# A nanobody on streptococcal PstS 2: chemistry at a mixed surface

The target is the phosphate-binding protein PstS 2 from Streptococcus agalactiae serotype V. The chosen site is awkward because greasy patches lie right beside acidic and basic side chains. A binder has to cover the first without burying or repelling the second. Wherever this page speaks of binding, it reports a computed prediction, and the structures are modelled too; nothing here is measured.

Target sequence: CSNDSSSSSKGTINIVSREEGSGTRGAFIELFGIESKNKKGEKVDHTSDAATVTNSTSVMLTTVSKDPSAIGYSSLGSLNSSVKVLKIDGKNATVKDIKSGSYKISRPFNIVTKEGKEKEATKDFIDYILSKDGQAVVEKNGYIPLDNAKAYQAKVSSGKVVIAGSSSVTPVMEKIKEAYHKVNAKVDVEIQQSDSSTGITSAIDGSADIGMASRELDKTESSKGVKATVIATDGIAVVVNKKNKVNDLSTKQVKDIFTGKTTSWSDLSK

Starting nanobody: QVQLVETGGGLVQPGGSLRLSCTASGFVSSLSIWTWYRQAPGKQRELVAVILGYGGYTNYTDSVRGRFTISRDNTKNMVYLQMNSLKPEDTAVYYCNVYMSESWGQGTQVTVSS

Predicted complex (target, then binder):
């Protein structure tokens, strides 16, 4: 079992990453410099081929919680007590430290719609998300809300809104849906978890009314007649197993780990 | 390596306005957080304003809230600080910073005096 043998020797680092469509992966590799641009301007992901790939935020957390040698990353707002959150460059991964600018690993939560083709029920739900009440749900659930939100006024009495995408956005969207139902019970909101790329594609092709993305849209996505609207700010935490004795990594150490330049916990003498 | 150049400082009377600019050379992620700091003589460098990289969130130290506005232009790798209703206590050297930068620029001097 990994508890006894793996922790007592060299301690190979088990890198846990997300699937390619993950918005959290996209933001993480960009912010830590694991992604680079080649001379043609194309983005290149240097994540080690040795990384274990997970397909959701919850699977990432579960995987890290069960493997003493694992390191991963996750939405800050989605964290629970099953994993240990690392400091980065001595800074805590907290909402307070993101707001102050001391913790620098953050990204937008976006919703994505076909511009100018939104159904009336979709517009109403978006108005709620962006309202004072919707943004209070965002803040209460551990994310950074938008400024200057306006009061919500219901404008429709029926309809269905299909939402698809990011596993990092899904938890807060479920809470927003719950709160929305209390003030507009006649609109049916359905949330389908997948990832950011799939959510964006679903908005483009119309199989979802709203796509959820935990990253910015790239140019090829934004050129396909969709509009991205920021609904919140979320941090990205670097996480390890609670049995791991490491508490703090530099930005360079994280990059070296995830690109495969550092492969053993014992090599982290700093 | 990112290099930072601050401009737009100068001498201004109380109540006046200045617009500071900061240009970054090299690659800067669109997700990067930009900050303005200032340092008055004999004092520690203090945070003035922060803007997150995707246009959503800004924040300010209390002494400048409502008077200063931070903004950015990702296409030019620039951040700005619009300073209105300037007071003598705003006198300082102003520095910008961006995520992944390990060094500071030379700063730009703002002097508010009658």
């Amino acid at each position: 079992c990994s508890n006894d043998s793996s922790s007592s020797s060299k301690g190979t680092i088990n890198i846990v990453s997300r699937e390619e469509g993950s918005g959290t992966r996209g933001a993480f590799i960009e912010l830590f410099g694991i992604e680079s641009k080649n001379k043609k301007g194309e983005k290149v992901d240097h994540t080690s081929d040795a990384a274990t790939v997970t397909n959701s935020t919850s699977v990432m957390l579960t995987t890290v919680s069960k493997d003493p040698s694992a390191i991963g990353y996750s939405s800050l707002g989605s964290l629970n007590s099953s994993v240990k959150v690392l400091k980065i460059d001595g800074k805590n991964a907290t909402v307070k430290d993101i707001k102050s600018g001391s913790y620098k690993i953050s990204r937008p939560f976006n919703i994505v719609t076909k511009e100018g083709k939104e159904k009336e029920a979709t517009k109403d739900f978006i108005d709620y998300i962006l309202s004072k009440d919707g943004q209070a749900v965002v803040e209460k659930n551990g994310y950074i809300p938008l400024d200057n939100a306006k009061a919500y006024q219901a404008k429709v009495s029926s309809g269905k809104v299909v939402i698809a995408g990011s596993s990092s956005v899904t938890p807060v969207m479920e809470k927003i849906k719950e709160a929305y139902h209390k003030v507009n019970a006649k609109v049916d909101v359905e949330i389908q978890q997948s990832d950011s790329s799939t959510g964006i594609t679903s908005a483009i092709d119309g199989s979802a009314d709203i796509g959820m993305a935990s990253r910015e849209l790239d140019k090829t996505e934004s050129s396909k007649g969709v509009k991205a609207t920021v609904i919140a700010t979320d941090g990205i935490a670097v996480v390890v197993n609670k049995k791991n004795k490491v508490n703090d990594l530099s930005t360079k150490q994280v990059k070296d780990i995830f690109t495969g330049k550092t492969t053993s916990w014992s090599d982290l003498s700093k | 390596q990112v290099q930072l150049v601050e401009t737009g400082g100068g001498l201004v009377q109380p109540g006046g306005s200045l617009r500071l600019s900061c240009t970054a050379s090299g690659f800067v992620s669109s997700l990067s957080i930009w900050t303005w700091y200032r340092q008055a003589p004999g004092k520690q460098r203090e945070l003035v304003a922060v803007i997150l990289g995707y246009g959503g969130y800004t924040n300010y130290t209390d002494s400048v809230r409502g008077r200063f506005t931070i903004s950015r232009d990702n296409t030019k790798n620039m951040v700005y600080l619009q300073m209105n209703s300037l007071k003598p206590e705003d006198t300082a050297v102003y520095y910008c910073n961006v995520y992944m930068s390990e060094s500071w620029g030379q700063g730009t001097q703002v002097t508010v005096s009658s």

Numbering runs sequentially along each chain, so it is not a standard antibody scheme.

In the starting model, the binder's first loop (CDR1) places L31 against the target's A27, E30, L31, R107 and E216. The second (CDR2) covers the target's R107, P108 and T233 with Y54, and K99 and I144 with Y57. The third (CDR3) sets Y99 against the target's L31, K104 and I105. Each trial changes the best design so far, called the template.

## 1. Trial 1: L31P, I33F, Y54F

In the template, L31 packs against the target's A27, E30, L31, R107 and E216, while I33 lies on K104. Y54 hydrogen-bonds to S106 and covers R107, P108 and T233. The triple mutant is expected to be a much weaker binder, so the template stays. The model does not place the new side chains reliably. One possible reason is that P31 is smaller than leucine and would cover less of the target.

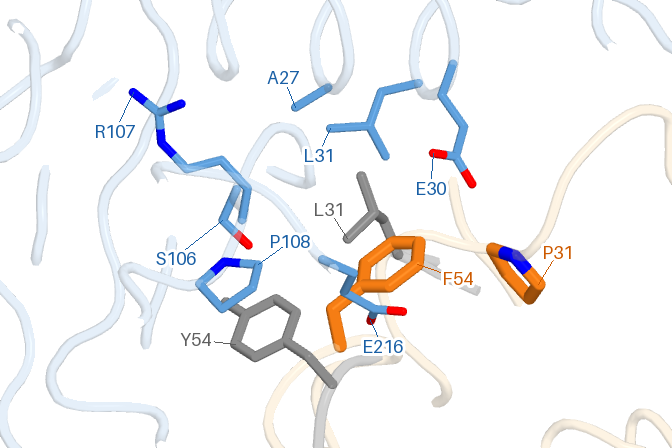
Close-up of L31P and Y54F laid onto the earlier pose, with the old side chains gray, the new ones orange and target residues, including E30, S106 and R107, blue. In every panel, a dashed line is a polar contact in that particular model; only those that persist from model to model count as bonds in the text.

## 2. Trial 2: I33S, Y54W

I33 packs on the target's K104; Y54 bonds to S106 and packs on R107, P108 and T233. With both mutations, the design is expected to be a stronger binder and becomes the template. S33 only grazes K104, while W54 keeps the packing and adds V230. Elsewhere, the binder's S30 gains a hydrogen bond to E30, and T35 gains one to K104. Perhaps a small polar residue sits more easily than a greasy one beside a charged lysine.

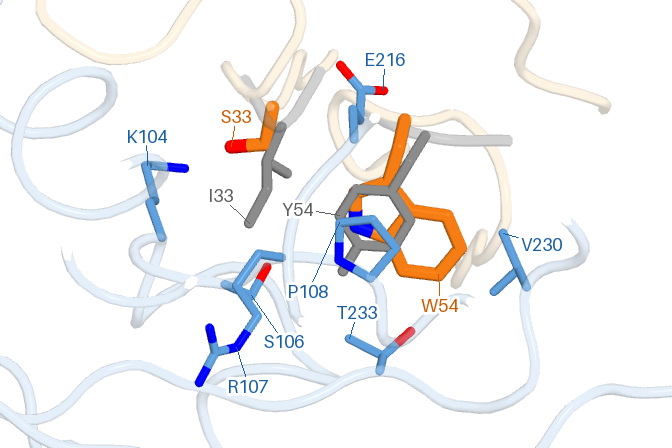
Close-up of I33S and Y54W, with the target's K104, S106, R107, P108 and V230 among the residues drawn.

## 3. Trial 3: L31Q, S33K, L52R

L31 still packs on the target's A27, E30, L31 and E216. S33 lightly meets K104, and L52 makes slight contact with S106 and T233. This variant is expected to be a much weaker binder, and the template is unchanged. No dependable placement emerges for the three new side chains. A likely problem is K33, which would bring a positive charge towards the target's own K104.

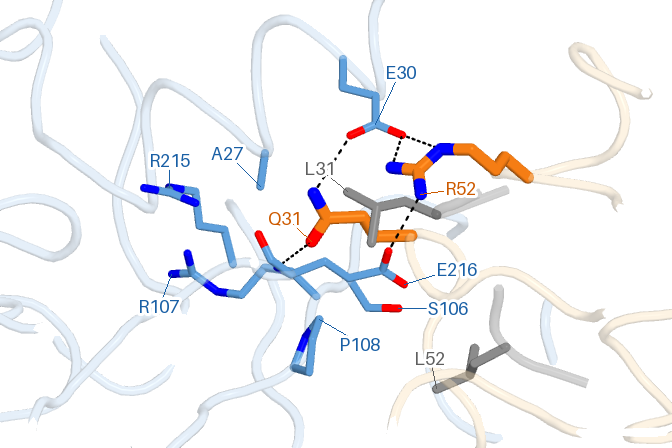
Close-up of L31Q and L52R, with the target's A27, E30, S106, R107 and E216 among the residues drawn.

## 4. Trial 4: S33N, W54F, Y99F

S33 has only its light contact with the target's K104. W54 covers R107, P108, V230 and T233. Y99 packs on L31, K104 and I105, and its side chain bonds to the backbone of L31. Together, the mutations are expected to give a weaker binder, so the template stands. N33 reaches Y103, K104 and S106, though lightly; F54 gains S106 but loses V230; F99 adds T251 but gives up its hydrogen bond. The bonds from S30 to E30 and from T35 to K104 also go. Lost polar contacts may outweigh the added packing, but the model does not settle it.

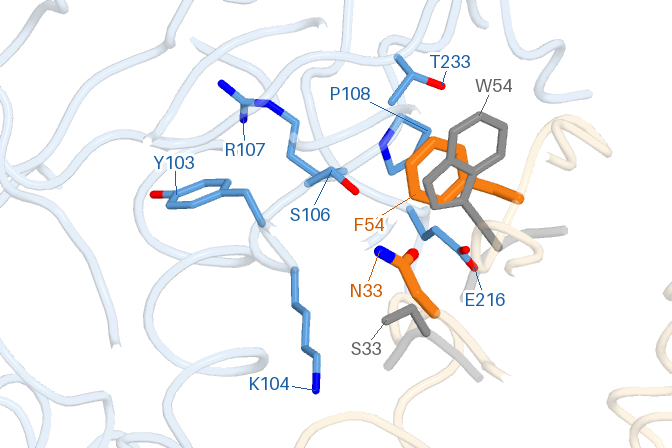
Close-up of S33N and W54F, with the target's Y103, K104, S106, R107 and T233 among the residues drawn.

## 5. Trial 5: S30D, Y57W

S30 hydrogen-bonds to the target's E30 and E216, and Y57 packs on K99 and I144. The double mutant is expected to be a much weaker binder; the template carries on. Neither new side chain has a trustworthy position. D30 would put a negative charge near two glutamates, so repulsion is a plausible cause.

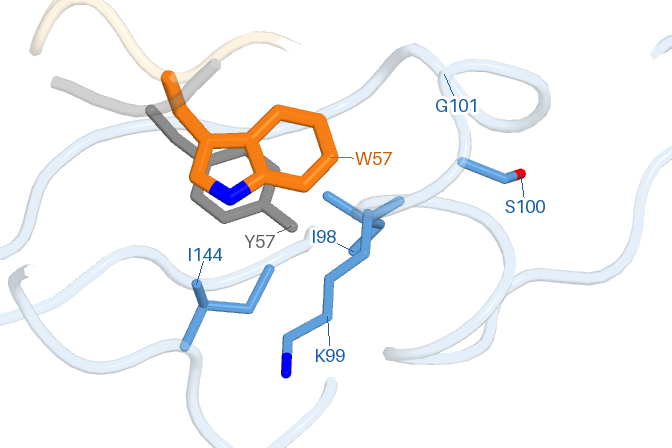
Close-up of Y57W, with the target's I98, K99, S100, G101 and I144 drawn.

## 6. Trial 6: Y99F, M100P

Y99 packs on the target's L31, K104 and I105 and bonds to the backbone of L31. M100 packs on F32 and T251. The new pair is expected to make a stronger binder, and this design is now the template. F99 keeps all of the packing without the hydrogen bond, whereas P100 makes only slight contact with L31 and T251. W54 gains packing on S106 and a bond to T233, while S30 loses its bond to E30. A purely greasy ring may suit the neighboring L31 and I105 better than a tyrosine with its polar hydroxyl.

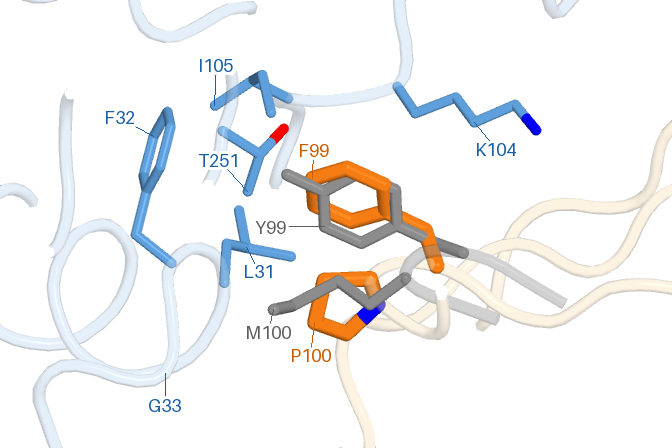
Close-up of Y99F and M100P, with the target's L31, F32, K104, I105 and T251 among the residues drawn.

## 7. Trial 7: S33N, L52M, W54F

S33 skims the target's K104, and L52 lightly meets S106 and T233. W54 packs on S106, R107, P108, V230 and T233, with a hydrogen bond to T233. With these three mutations, the nanobody is expected to be a stronger binder and takes over as the template. N33 makes light contact with Y103, K104 and S106, M52 now packs on T233, and F54 keeps everything except V230 and the hydrogen bond. S30 gains a bond to E216. The longer methionine may fill the space by T233 better than leucine does.

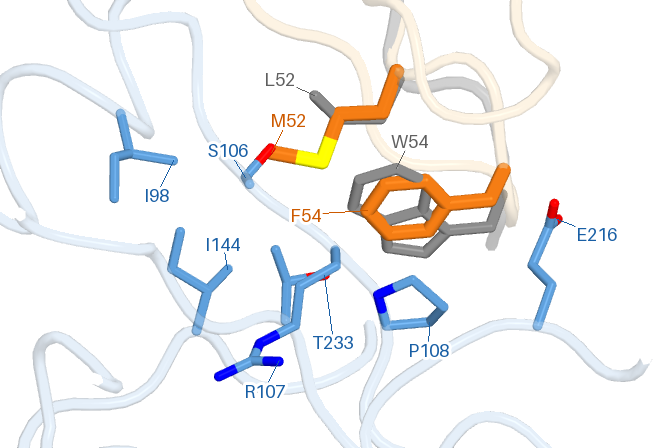
Close-up of L52M and W54F, with the target's S106, R107, P108, E216 and T233 among the residues drawn.

## 8. Trial 8: M52L, F54W

M52 packs on the target's T233; F54 covers S106, R107, P108 and T233. Reverting both is expected to yield a much weaker binder, so the template holds. W54 regains V230 and the bond to T233, but L52 has only slight contact with S106 and T233. Bonds from S30 to E216 and from Y57 to the backbone of K99 disappear. Losing these polar contacts may cost more than the larger ring brings.

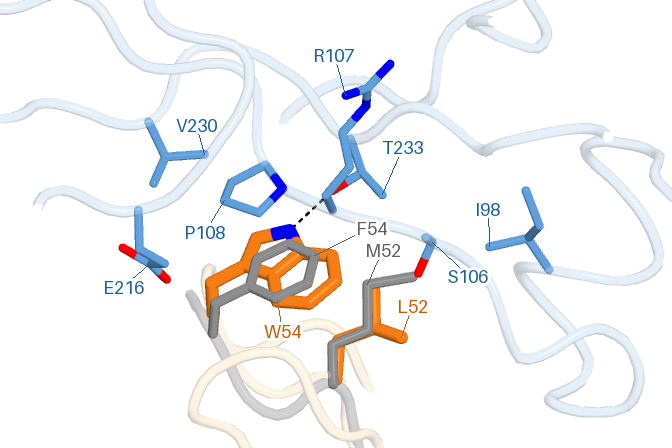
Close-up of M52L and F54W, with the target's S106, R107, P108, V230 and T233 among the residues drawn.

## 9. Trial 9: N33D, M52E

N33 lightly contacts the target's Y103, K104 and S106, and M52 packs on T233. The acidic pair is expected to be a much weaker binder, leaving the template in place. The model offers no reliable view of either side chain. E52 swaps a greasy side chain for a charged one, a plausible penalty; D33's opposite charge to K104 evidently does not rescue the pair.

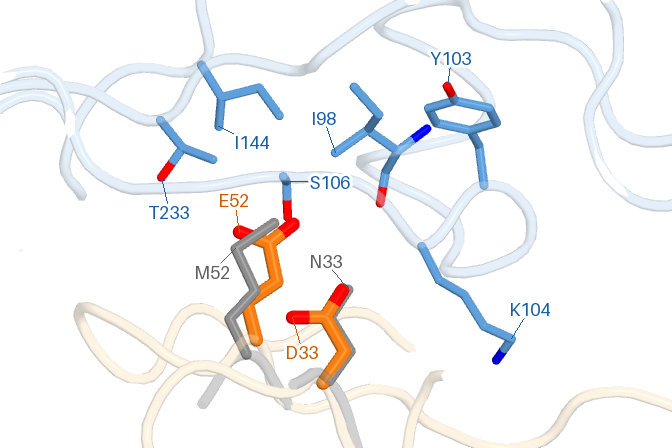
Close-up of N33D and M52E laid onto the earlier pose, with the target's Y103, K104, S106 and T233 among the residues drawn.

## 10. Trial 10: N33P, M52L

N33 has light contacts with the target's Y103, K104 and S106, and M52 packs on T233. This combination is expected to be a weaker binder, and the template remains. P33 packs on K104 but leaves Y103 and S106, L52 only brushes S106 and T233, and F99 gains F32. Proline's lack of a polar side chain may matter here.

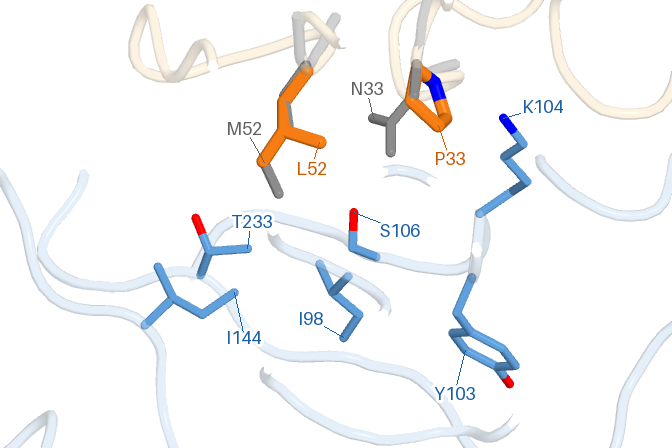
Close-up of N33P and M52L, with the target's Y103, K104, S106 and T233 among the residues drawn.

## 11. Trial 11: F54Y, Y57F

F54 packs on the target's S106, R107, P108 and T233. Y57 packs on K99 and I144, and its side chain bonds to the backbone of K99. Moving the hydroxyl from one ring to the other is expected to give a much weaker binder; the template is kept. Y54 retains its packing and gains bonds to S106 and the backbone of R107. F57 still packs but loses its bond to K99, and S30 loses E216, while the binder's L31 gains P108. The missing hydroxyl at 57 is a reasonable suspect.

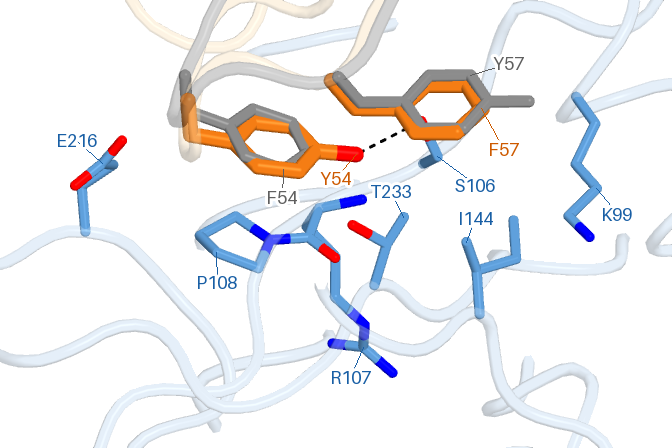
Close-up of F54Y and Y57F, with the target's K99, S106, R107, P108 and I144 among the residues drawn.

## 12. Trial 12: F54M, Y57Q

The same two rings are replaced: F54 on the target's S106, R107, P108 and T233, and Y57 on K99 and I144 with its bond to the backbone of K99. The result is expected to be a much weaker binder, and the template survives. M54 touches only P108 and E216, while Q57 bonds to the backbone of P145 instead. New packing by L31 on P108 and by M52 on I98 and K99 does not compensate. Losing two broad aromatic surfaces probably hurts.

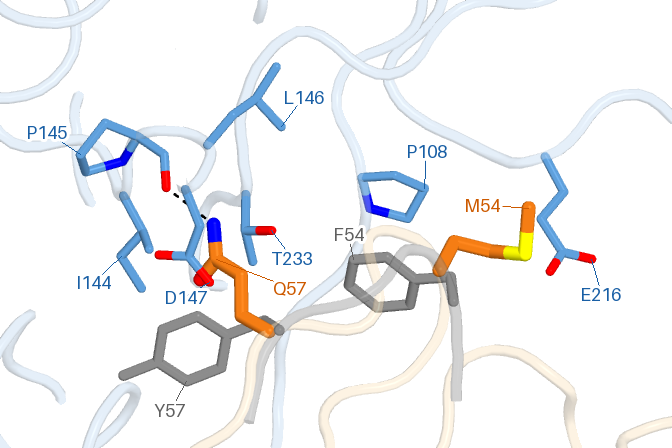
Close-up of F54M and Y57Q, with the target's P108, I144, P145, E216 and T233 among the residues drawn.

## 13. Trial 13: M52L, F54W, G55S

M52 packs on the target's T233 and F54 on S106, R107, P108 and T233; G55 has no steady contact. The triple mutant is expected to be a much weaker binder, so the template does not change. None of the new side chains is placed with confidence. Since M52L and F54W already did badly together in trial 8, G55S cannot be judged.

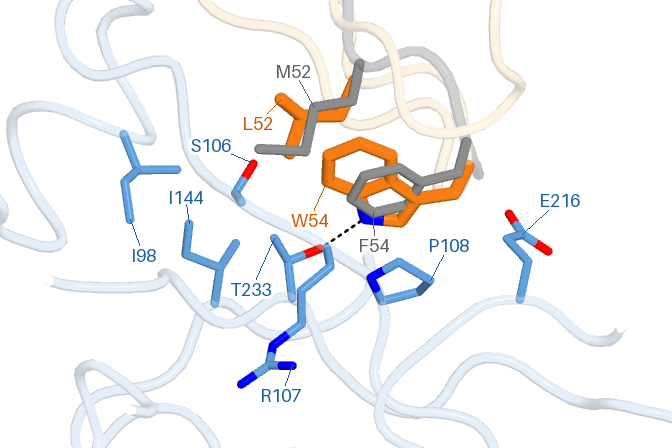
Close-up of M52L and F54W, with the target's S106, R107, P108, E216 and T233 among the residues drawn.

## 14. Trial 14: F99Y, P100V

F99 packs on the target's L31, K104, I105 and T251, and P100 lightly meets L31 and T251. Here too the variant is expected to be a much weaker binder, and the template persists. Y99 loses L31, and V100 loses T251. Tyrosine's added polarity may fit this largely greasy pocket poorly, though V100 could share the blame.

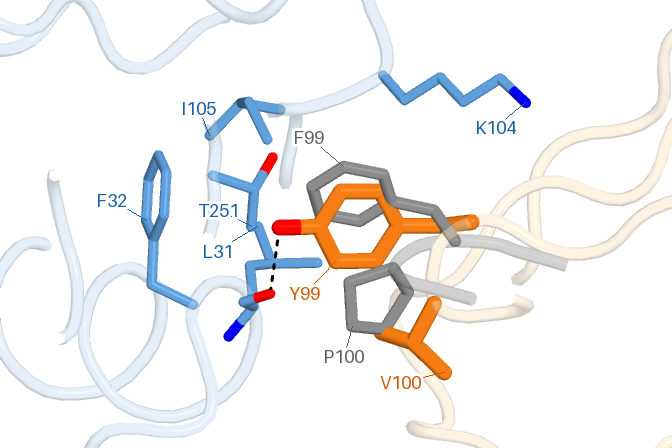
Close-up of F99Y and P100V, with the target's L31, F32, K104, I105 and T251 drawn.

## 15. Trial 15: M52L, F99H

M52 packs on the target's T233, and F99 on L31, K104, I105 and T251. The pair is expected to be a much weaker binder; the template stays put. L52 still packs on T233. H99 bonds to the backbone of L31 but no longer packs on L31 or T251. Bonds from Y37 to K104 and from Y57 to the backbone of K99 vanish. Histidine is more polar than phenylalanine, which may explain the poorer packing.

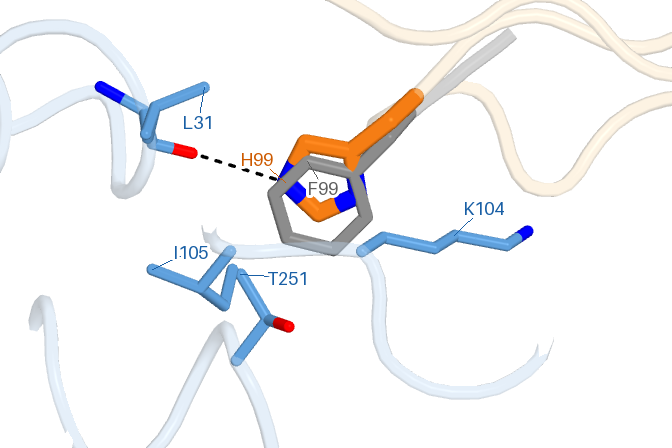
Close-up of F99H, with the target's L31, K104, I105 and T251 drawn.

## 16. Trial 16: L31E, M52H

L31 packs on the target's A27, E30, L31 and E216, and M52 on T233. The double mutant is expected to be a much weaker binder, so the template is retained. Neither replacement has a dependable modelled position. E31 would bring a negative charge to the target's E30 and E216, making repulsion likely.

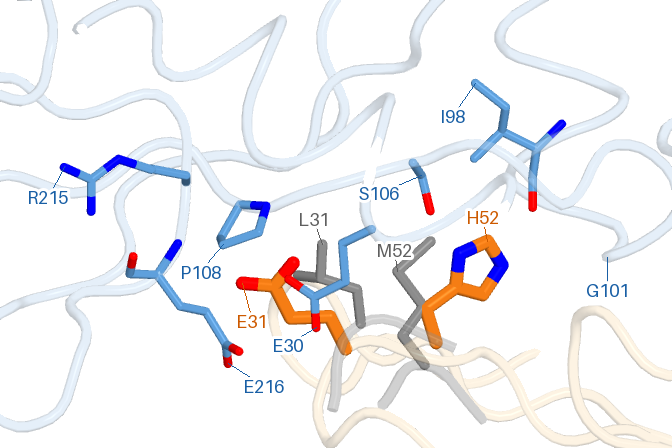
Close-up of L31E and M52H laid onto the earlier pose, with the target's E30, I98, S106 and E216 among the residues drawn.

## The best design

The overall best is the template set in trial 7. It differs from the start by I33N, L52M, Y54F, Y99F and M100P, and is expected to be a much stronger binder than the starting design. Its modelled interface carries moderate confidence.

Final nanobody: QVQLVETGGGLVQPGGSLRLSCTASGFVSSLSNWTWYRQAPGKQRELVAVIMGFGGYTNYTDSVRGRFTISRDNTKNMVYLQMNSLKPEDTAVYYCNVFPSESWGQGTQVTVSS

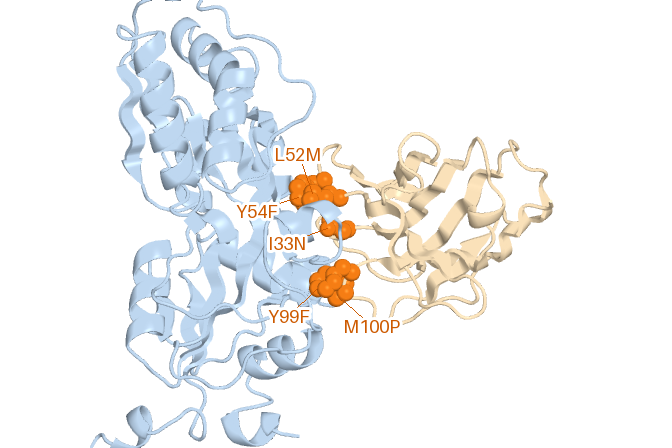
The whole final complex, with the target pale blue, the binder pale orange and the side chains that differ from the start as orange spheres.

## What this target wants from a binder

The predictions favor a greasy side chain at 31, against the target's A27 and L31. Proline, glutamine and glutamate all appear in much weaker designs, though never alone. Nearby, S30 is best left small and uncharged, because E30 and E216 make added negative charge risky.

At 33, beside K104, small polar residues appear in the improved designs, with asparagine in the best. Lysine and aspartate both appear in much weaker ones.

At 52, methionine is favored. Every design that gives it up is weaker, but always with another mutation alongside.

Position 54 wants an aromatic ring over R107 and P108. Which ring depends on context: tryptophan helps early, while phenylalanine is in the best design. Y57 should stay, since it combines a ring on K99 and I144 with a side-chain bond to the backbone of K99.

At 99, phenylalanine suits L31, I105 and T251, although it also appears in the weaker trial 4. Adding L52M and M100P to that trial's three mutations gives the final design, so those two seem to help as a pair. P100 itself touches little, and its contacts do not explain why.

Above all, avoid placing like charges together or trading greasy contacts for charged ones. One such flaw may remain: the binder's E102 lies near the target's D89, and no trial tests it.